Designing a nanobody against YajD

The target is YajD, a putative HNH nuclease from Lactobacillaceae. The site spans the end of a helix and the loop region that follows it.

Target sequence: MSYHSKHRQQVHECGEPLCHAIVPISERYCAKHQSQHEAEWQAKKDAYHKSKLARAIKAQQAKQYDQTERDPESVAFYHSKQWQAVRDYVYARDLATCQSCGNVVQDRKIIDHIIPRRLCSPQEALDSANLWTLCYRCHYRKTKLEQIISQQPSGDNKLKHLGKKWWTKVLKEKKQ

Starting nanobody: EVQLVESGGGLVQAGGSLRLSCVASGITVSTALLAWYRQPPGNERDWVATIYGDRTGYADSVKGRFTVSRDNAKNTLYLQMNSLEPEDTATYYCWDLFRRIWGQGTLVTVSS

Predicted structure:
């Protein structure tokens, strides 16, 4: 075979289990299994993207069901160019990482007000020192805890004094 | 118009080092939020490292062995991989988190 006349290169078996085809050391799979792996890889990428999008849509729908997203003033704020600029800055500052649990947040930019926006001056609402990136789960739990605290006597005043350190501790204990 | 092109993959022995490159066009790496991901054969894609400005973050499995960096003059993102192990075998992808654009990937195979 003329292929063997240049046989100074090392060869190995195809990397697919139970396949014994011989390929050059520079290749991981034989032609058959290379094609199969490329197809499986593309299908997994497509399924992952569909699953990721479906989770993001469900999370957005649940958030919109919360009363704060129905307020016209809130809608105007979150669509403003000023908010979008600071949101993107904070997301990048935080390396797209939930500042509570450490998980990467790549489906949707969730930027949370440490002191809730309704308790902020216009300047505080856009202050990056009062903003951090949270994953959906940590954001949801913080929102529920804010509601509980707000119902206590002087609850809103308490919320104004709960900083990033306190929230990080409380949200990390969510398994309990 | 925006493209990320990875290179530098190949076969390397365990304990060795390799530097991956991601050349960007249509974006400026010095102001972009960029990450390295990897997908081992038959497994899900895993986050490896992220860089923004002078800030970097790493997955626990690569801390101390991998370093993400960039060369702004070449508009290129790098991943320096040291002390490579067979578990590091994967296709490595460069990812723009804002634009949600993948590169095409570069294969790294670590053999013992």
């Amino acid at each position: 075979m003329s292929y063997h006349s240049k046989h100074r290169q090392q060869v190995h078996e195809c990397g697919e289990p139970l396949c014994h085809a011989i390929v050059p050391i520079s290749e991981r799979y034989c032609a058959k299994h290379q094609s199969q792996h490329e197809a499986e890889w593309q299908a997994k990428k497509d399924a992952y993207h569909k699953s990721k999008l479906a989770r993001a849509i469900k999370a957005q729908q649940a958030k919109q069901y919360d009363q704060t997203e129905r307020d016209p003033e809130s809608v105007a704020f979150y669509h403003s160019k000023q908010w979008q600029a600071v949101r993107d800055y904070v997301y990048a500052r935080d390396l797209a990482t939930c500042q509570s649990c450490g998980n990467v947040v790549q489906d949707r930019k969730i930027i949370d007000h440490i002191i809730p926006r309704r308790l902020c001056s216009p300047q505080e609402a856009l202050d990056s020192a009062n903003l951090w990136t949270l994953c959906y789960r940590c954001h949801y739990r913080k929102t529920k805890l804010e509601q509980i605290i707000s119902q206590q006597p002087s609850g809103d005043n308490k919320l104004k004094h709960l900083g990033k350190k306190w929230w990080t501790k409380v949200l990390k204990e969510k398994k309990q | 118009e925006v493209q990320l092109v990875e290179s530098g993959g190949g076969l390397v022995q365990a304990g060795g080092s390799l530097r991956l490159s991601c050349v960007a066009s249509g974006i400026t790496v010095s102001t972009a939020l960029l990450a390295w991901y990897r997908q081992p054969p038959g497994n899900e894609r895993d986050w490896v490292a992220t860089i923004y400005g002078d800030r970097t973050g790493y997955a626990d499995s690569v801390k101390g062995r991998f370093t993400v960096s960039r060369d702004n003059a070449k508009n290129t993102l790098y991943l320096q991989m040291n002390s490579l192990e067979p578990e590091d075998t994967a296709t490595y992808y460069c990812w723009d988190l804002f634009r949600r654009i993948w590169g095409q990937g570069t294969l790294v195979t670590v053999s013992s």

The target's helix presents D88, Y91, A92 and R93, and its loop residues include L95, A96, T97, V104, Q106, D107 and K109. Numbering is sequential along each chain and follows no antibody scheme. All structures and effects here are model predictions, untested by experiment. Each variant is made from the best design so far, the incumbent, and compared with it.

What does T56S do in CDR2, where the binder's threonine only grazes target L95? The predicted effect is neutral, and the starting design stays. Serine grazes L95 too, while a shifted pose brings binder L97 against target Y91. The lost methyl group seems to matter little.

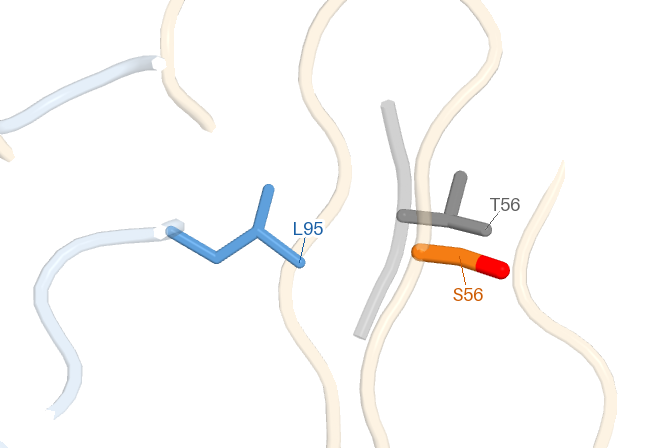
T56S beside target L95, with the old side chain gray, the new one orange and target residues blue. The close-ups each come from a single predicted structure, whose polar contacts are dashed; the discussion ignores those that don't recur across predictions.

How about G57Q+F98Y, replacing a CDR2 glycine that brushes target L95 and a CDR3 ring lying against target D88, Y91, A92 and K109? The pair is strongly disfavored by the calculation. No reliable pose emerges, and the blame cannot be divided between the substitutions.

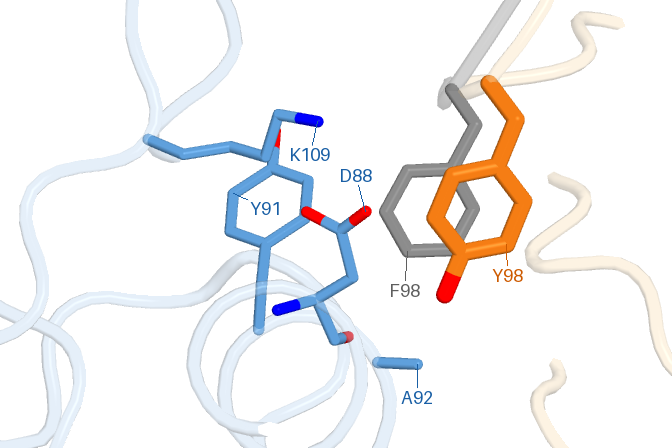
F98Y laid onto the earlier pose, with target D88, Y91, A92 and K109.

Binder L33, in CDR1, rests on target Y91 and A92, and binder R55, in CDR2, on target R93 and L95. What follows from L33F+R55W? The predicted effect is strongly negative. The complex cannot be placed with confidence; either bulky ring might be hard to accommodate.

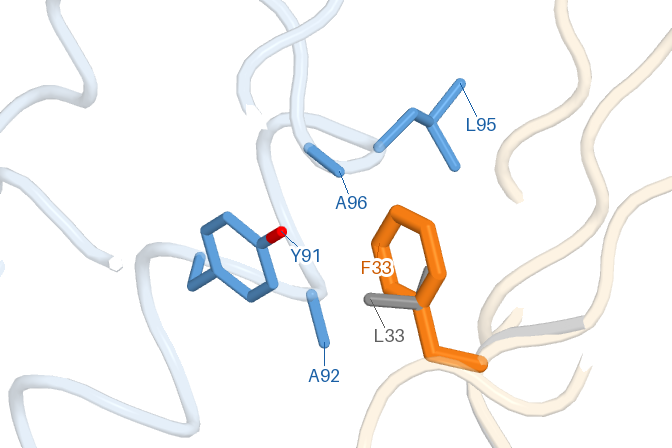
L33F laid onto the earlier pose, with target Y91, A92, L95 and A96.

What if F98W alone enlarges the ring that meets target D88, Y91, A92 and K109? The calculation strongly disfavors it. Without a dependable pose, we can only suspect that the indole is too large for this spot.

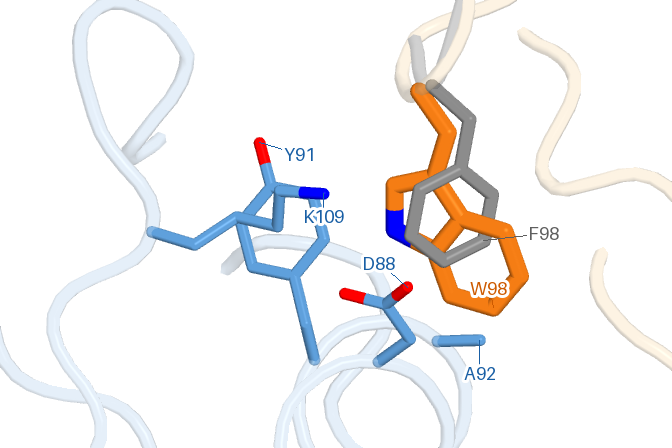
F98W on the earlier pose, with target D88, Y91, A92 and K109.

And R55W by itself, replacing the arginine alongside target R93 and L95? The predicted effect is large and negative, with no trustworthy pose. This substitution does harm even without L33F, perhaps because the position suits a flexible, polar side chain.

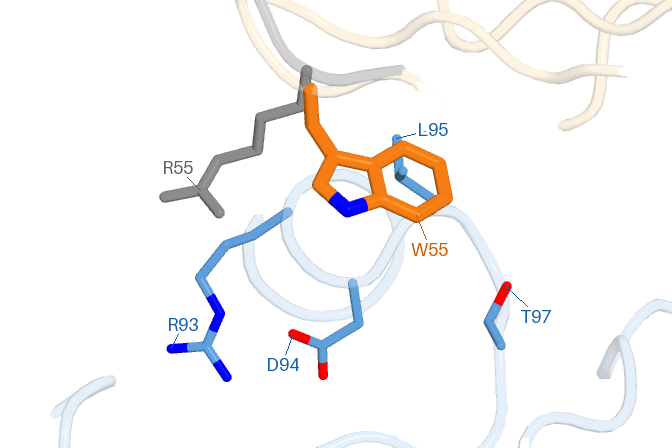
R55W on the earlier pose, with target R93, D94, L95 and T97.

What happens when L33G removes the side chain resting on target Y91 and A92? It is heavily disfavored by the calculation. No convincing pose remains, plausibly because glycine leaves this hydrophobic patch uncovered and loosens the backbone.

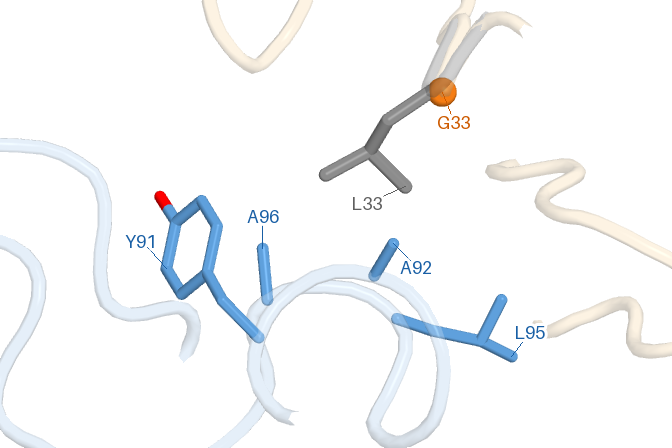
L33G on the earlier pose, with target Y91, A92, L95 and A96.

How does F98T fare, swapping the ring on target D88, Y91, A92 and K109 for a small polar group? The predicted effect is neutral, so the incumbent stays. Threonine has no lasting target contact and the nanobody sits differently, so the tie does not show that the original pose can spare the ring.

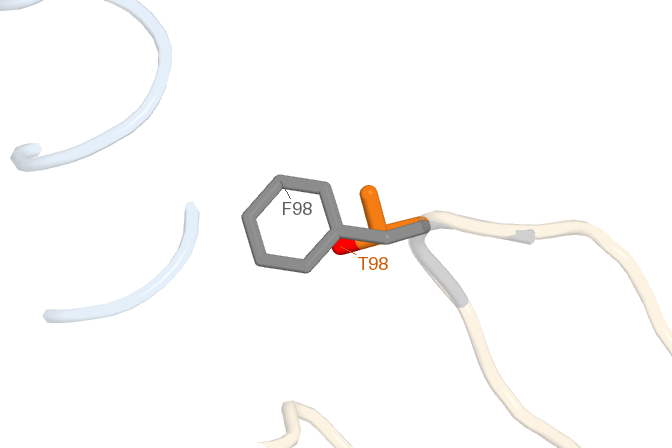
F98T with the old binder laid onto the new pose and no target residue close enough to draw.

Binder R55 lies against target R93 and L95, while binder L97, in CDR3, skims target Y91 and A96. What does R55K+L97I bring? The predicted effect is positive, and this variant becomes the incumbent. In a shifted pose, I97 presses on Y91, and the binder's framework W47 reaches target T97. K55 keeps its contact with L95, although it sits near the like charge of R93. Closer packing may explain the gain, but neither substitution can be credited alone.

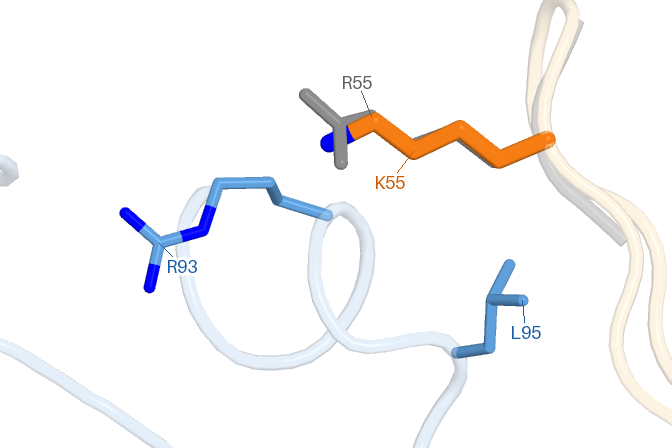
R55K with target R93 and L95, the old binder laid onto the new pose.

What of G57K, putting a long side chain where glycine hardly reaches target L95? It is favored by the calculation and carried forward. The pose adjusts, with K57 lying against target T97 and binder Y37 against target Q106. Lysine's hydrocarbon stem probably supplies packing that glycine cannot.

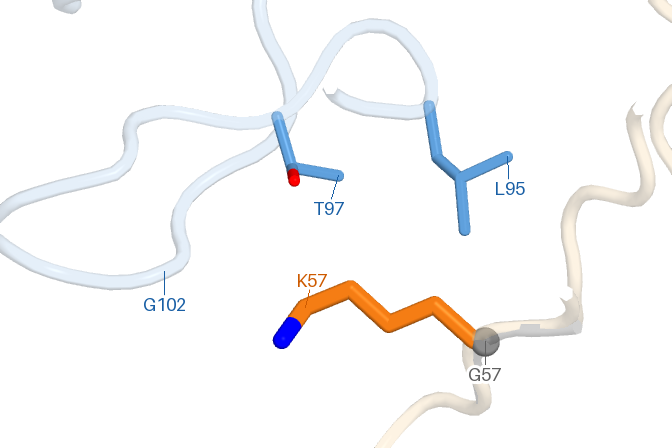
G57K with target L95, T97 and G102, the old binder laid onto the new pose.

Binder I97 leans on target Y91, so what should we expect from I97F? The predicted effect is strongly positive, giving a new incumbent. F97 spans target Y91, A96, V104 and Q106. As the pose shifts, binder L33 gains target L95, binder W95 meets target Q106, and binder R100 hydrogen-bonds to the backbone of target D107. The broad ring appears to bridge helix and loop, helping to seat its neighbors.

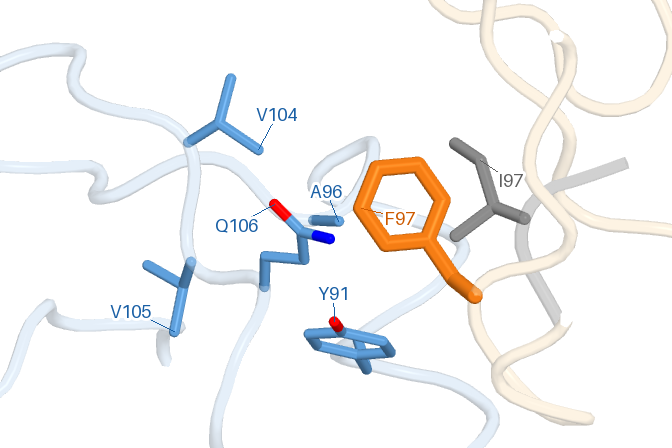
I97F among target Y91, A96, V104, V105 and Q106.

Binder R100, in CDR3, now rests on target D107 and hydrogen-bonds to the backbones of Q106 and D107. What does reversing its charge with R100D do? The calculation strongly disfavors it. In a shifted pose, D100 hydrogen-bonds to target Y48 and forms a salt bridge with target R55, but binder F98 loses target K109 and binder W102 loses target Q106. The new bonds apparently cannot replace the hold on the loop.

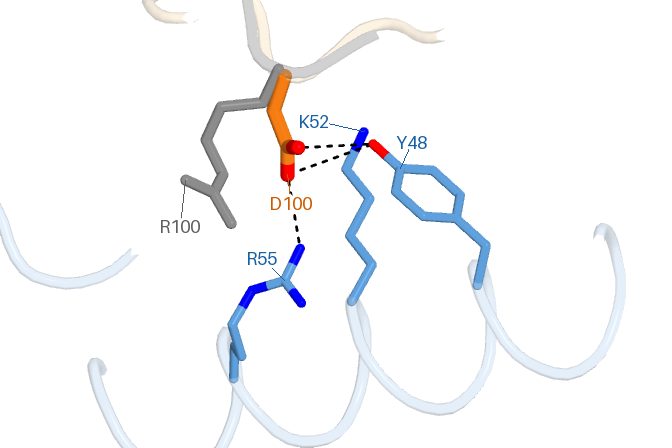
R100D with target Y48, K52 and R55, the old binder laid onto the new pose.

How does L33M compare, given that leucine now covers target Y91, A92 and L95? The predicted effect is negative. Methionine keeps those partners and adds target A96, so the contacts do not explain the loss.

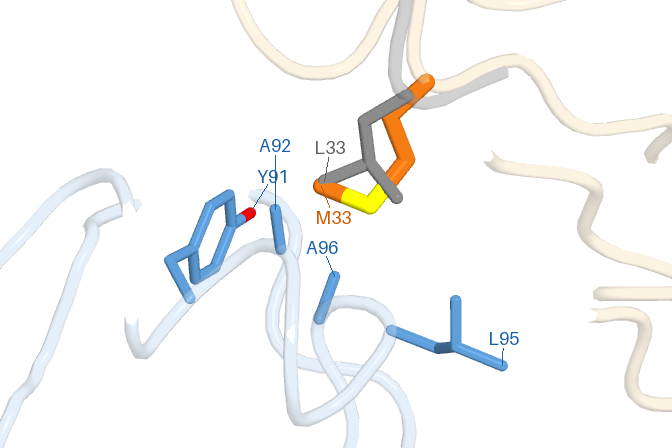
L33M beside target Y91, A92, L95 and A96.

What if R100N puts a neutral amide in place of the arginine bonded to the backbones of target Q106 and D107? This is strongly disfavored by the calculation. The pose moves, N100 finds no stable partner, and binder W102 leaves Q106. Like aspartate, asparagine probably lacks the reach and positive charge that suit this loop.

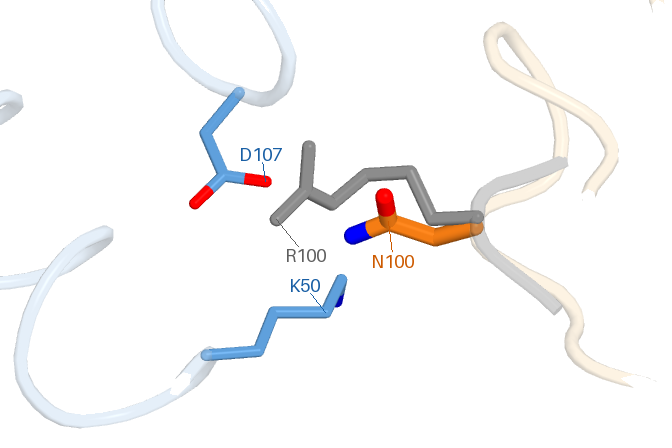
R100N with target K50 and D107, the old binder laid onto the new pose.

In CDR3, W95 touches target Q106, and F97 touches target Y91, A96, V104 and Q106. Where does W95N+F97T lead? The predicted effect is strongly negative. N95 scarcely reaches Q106, and T97 of the binder keeps only Y91. The shifted pose adds contacts at target L95 and T97 but loses others at Q106 and D107. Lost aromatic surface is a likely cause, though each substitution's share is unknown.

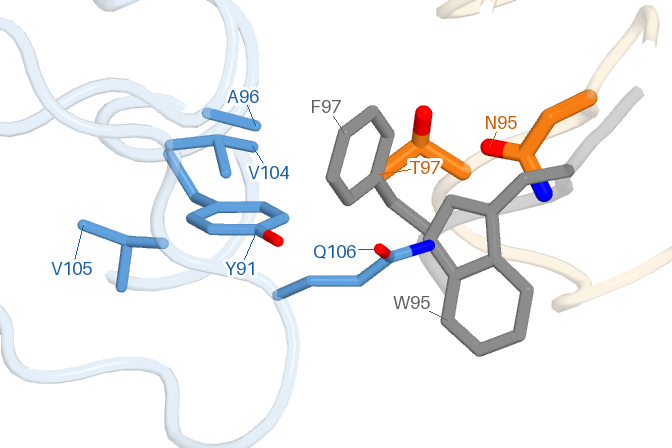
W95N+F97T among target Y91, A96, V104, V105 and Q106.

What does F98Y do on its own, adding a hydroxyl to the ring against target D88, Y91, A92 and K109? The calculation disfavors it. Tyrosine stays on D88 and hydrogen-bonds to its backbone, but loses the other partners as the pose shifts. The bond seems a poor trade for that packing.

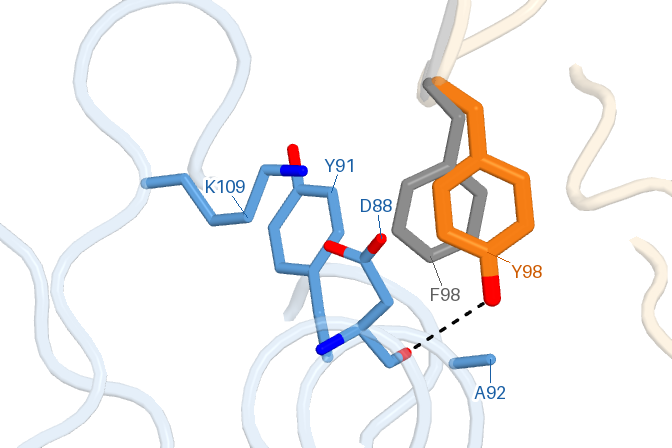
F98Y with target D88, Y91, A92 and K109, the old binder laid onto the new pose.

And F97I+F98K, replacing both rings that meet target Y91, one also reaching A96, V104 and Q106, the other D88, A92 and K109? A large negative effect is predicted. I97 keeps only Y91 and A96, K98 has no persistent contact, and binder W95 and W102 slip off target Q106. Together the substitutions probably strip too much hydrophobic packing from the interface.

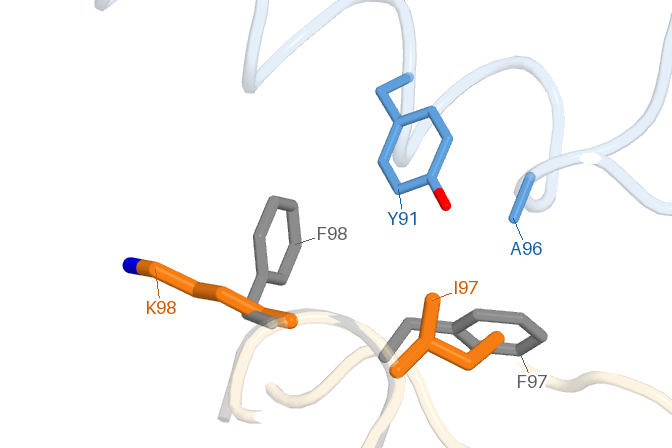
F97I+F98K with target Y91 and A96, the old binder laid onto the new pose.

What comes of T50K, lengthening the CDR2 residue that sits against target L95? The calculation heavily disfavors it. Lysine still touches L95, but in a different pose, suggesting that the incumbent's arrangement cannot house a long, charged chain here.

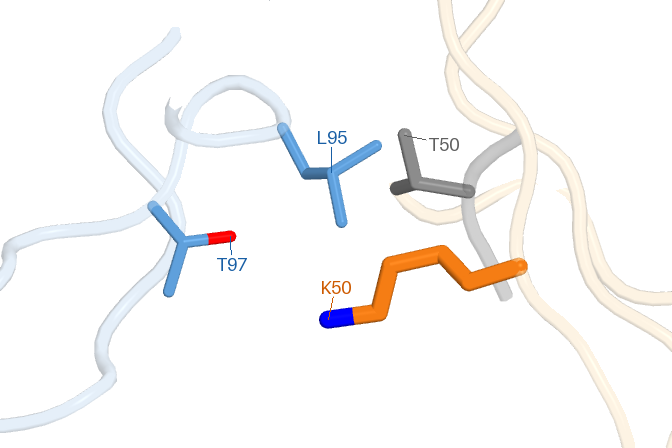
T50K beside target L95 and T97.

The best design overall carries R55K+G57K+L97F, with position 97 reached by way of isoleucine. The calculation strongly favors it over the start, and its interface is modelled with confidence.

Final nanobody: EVQLVESGGGLVQAGGSLRLSCVASGITVSTALLAWYRQPPGNERDWVATIYGDKTKYADSVKGRFTVSRDNAKNTLYLQMNSLEPEDTATYYCWDFFRRIWGQGTLVTVSS

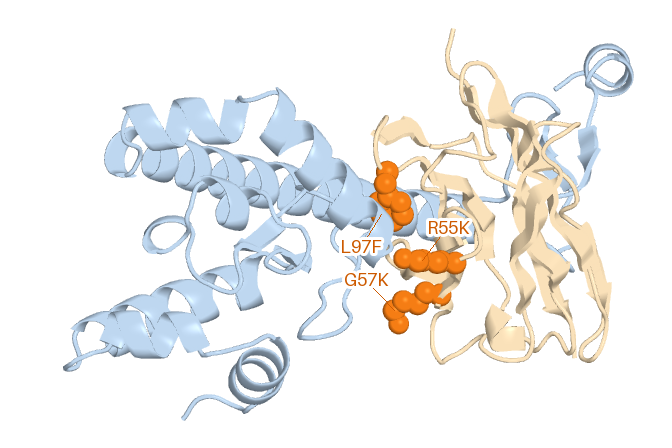
The final complex, with the target pale blue, the binder pale orange and side chains that differ from the start as orange spheres.

What, then, does this target want from a binder? The predictions favor phenylalanine at binder position 97, bridging target Y91 and the loop, supported on the helix by binder F98 and L33. They favor arginine at 100 to reach the backbones of target Q106 and D107, with binder Y37, W95 and W102 gathered around Q106. In CDR2, they favor a compact threonine at 50 and lysine at 57 against target T97, and accept arginine or lysine at 55.

The predictions argue against tryptophan at 55 or 98, tyrosine at 98, glycine or methionine at 33, lysine at 50, short polar or acidic residues at 100, and removing CDR3 rings in pairs. A new hydrogen bond or salt bridge is not expected to help when it costs the packing that spans helix and loop.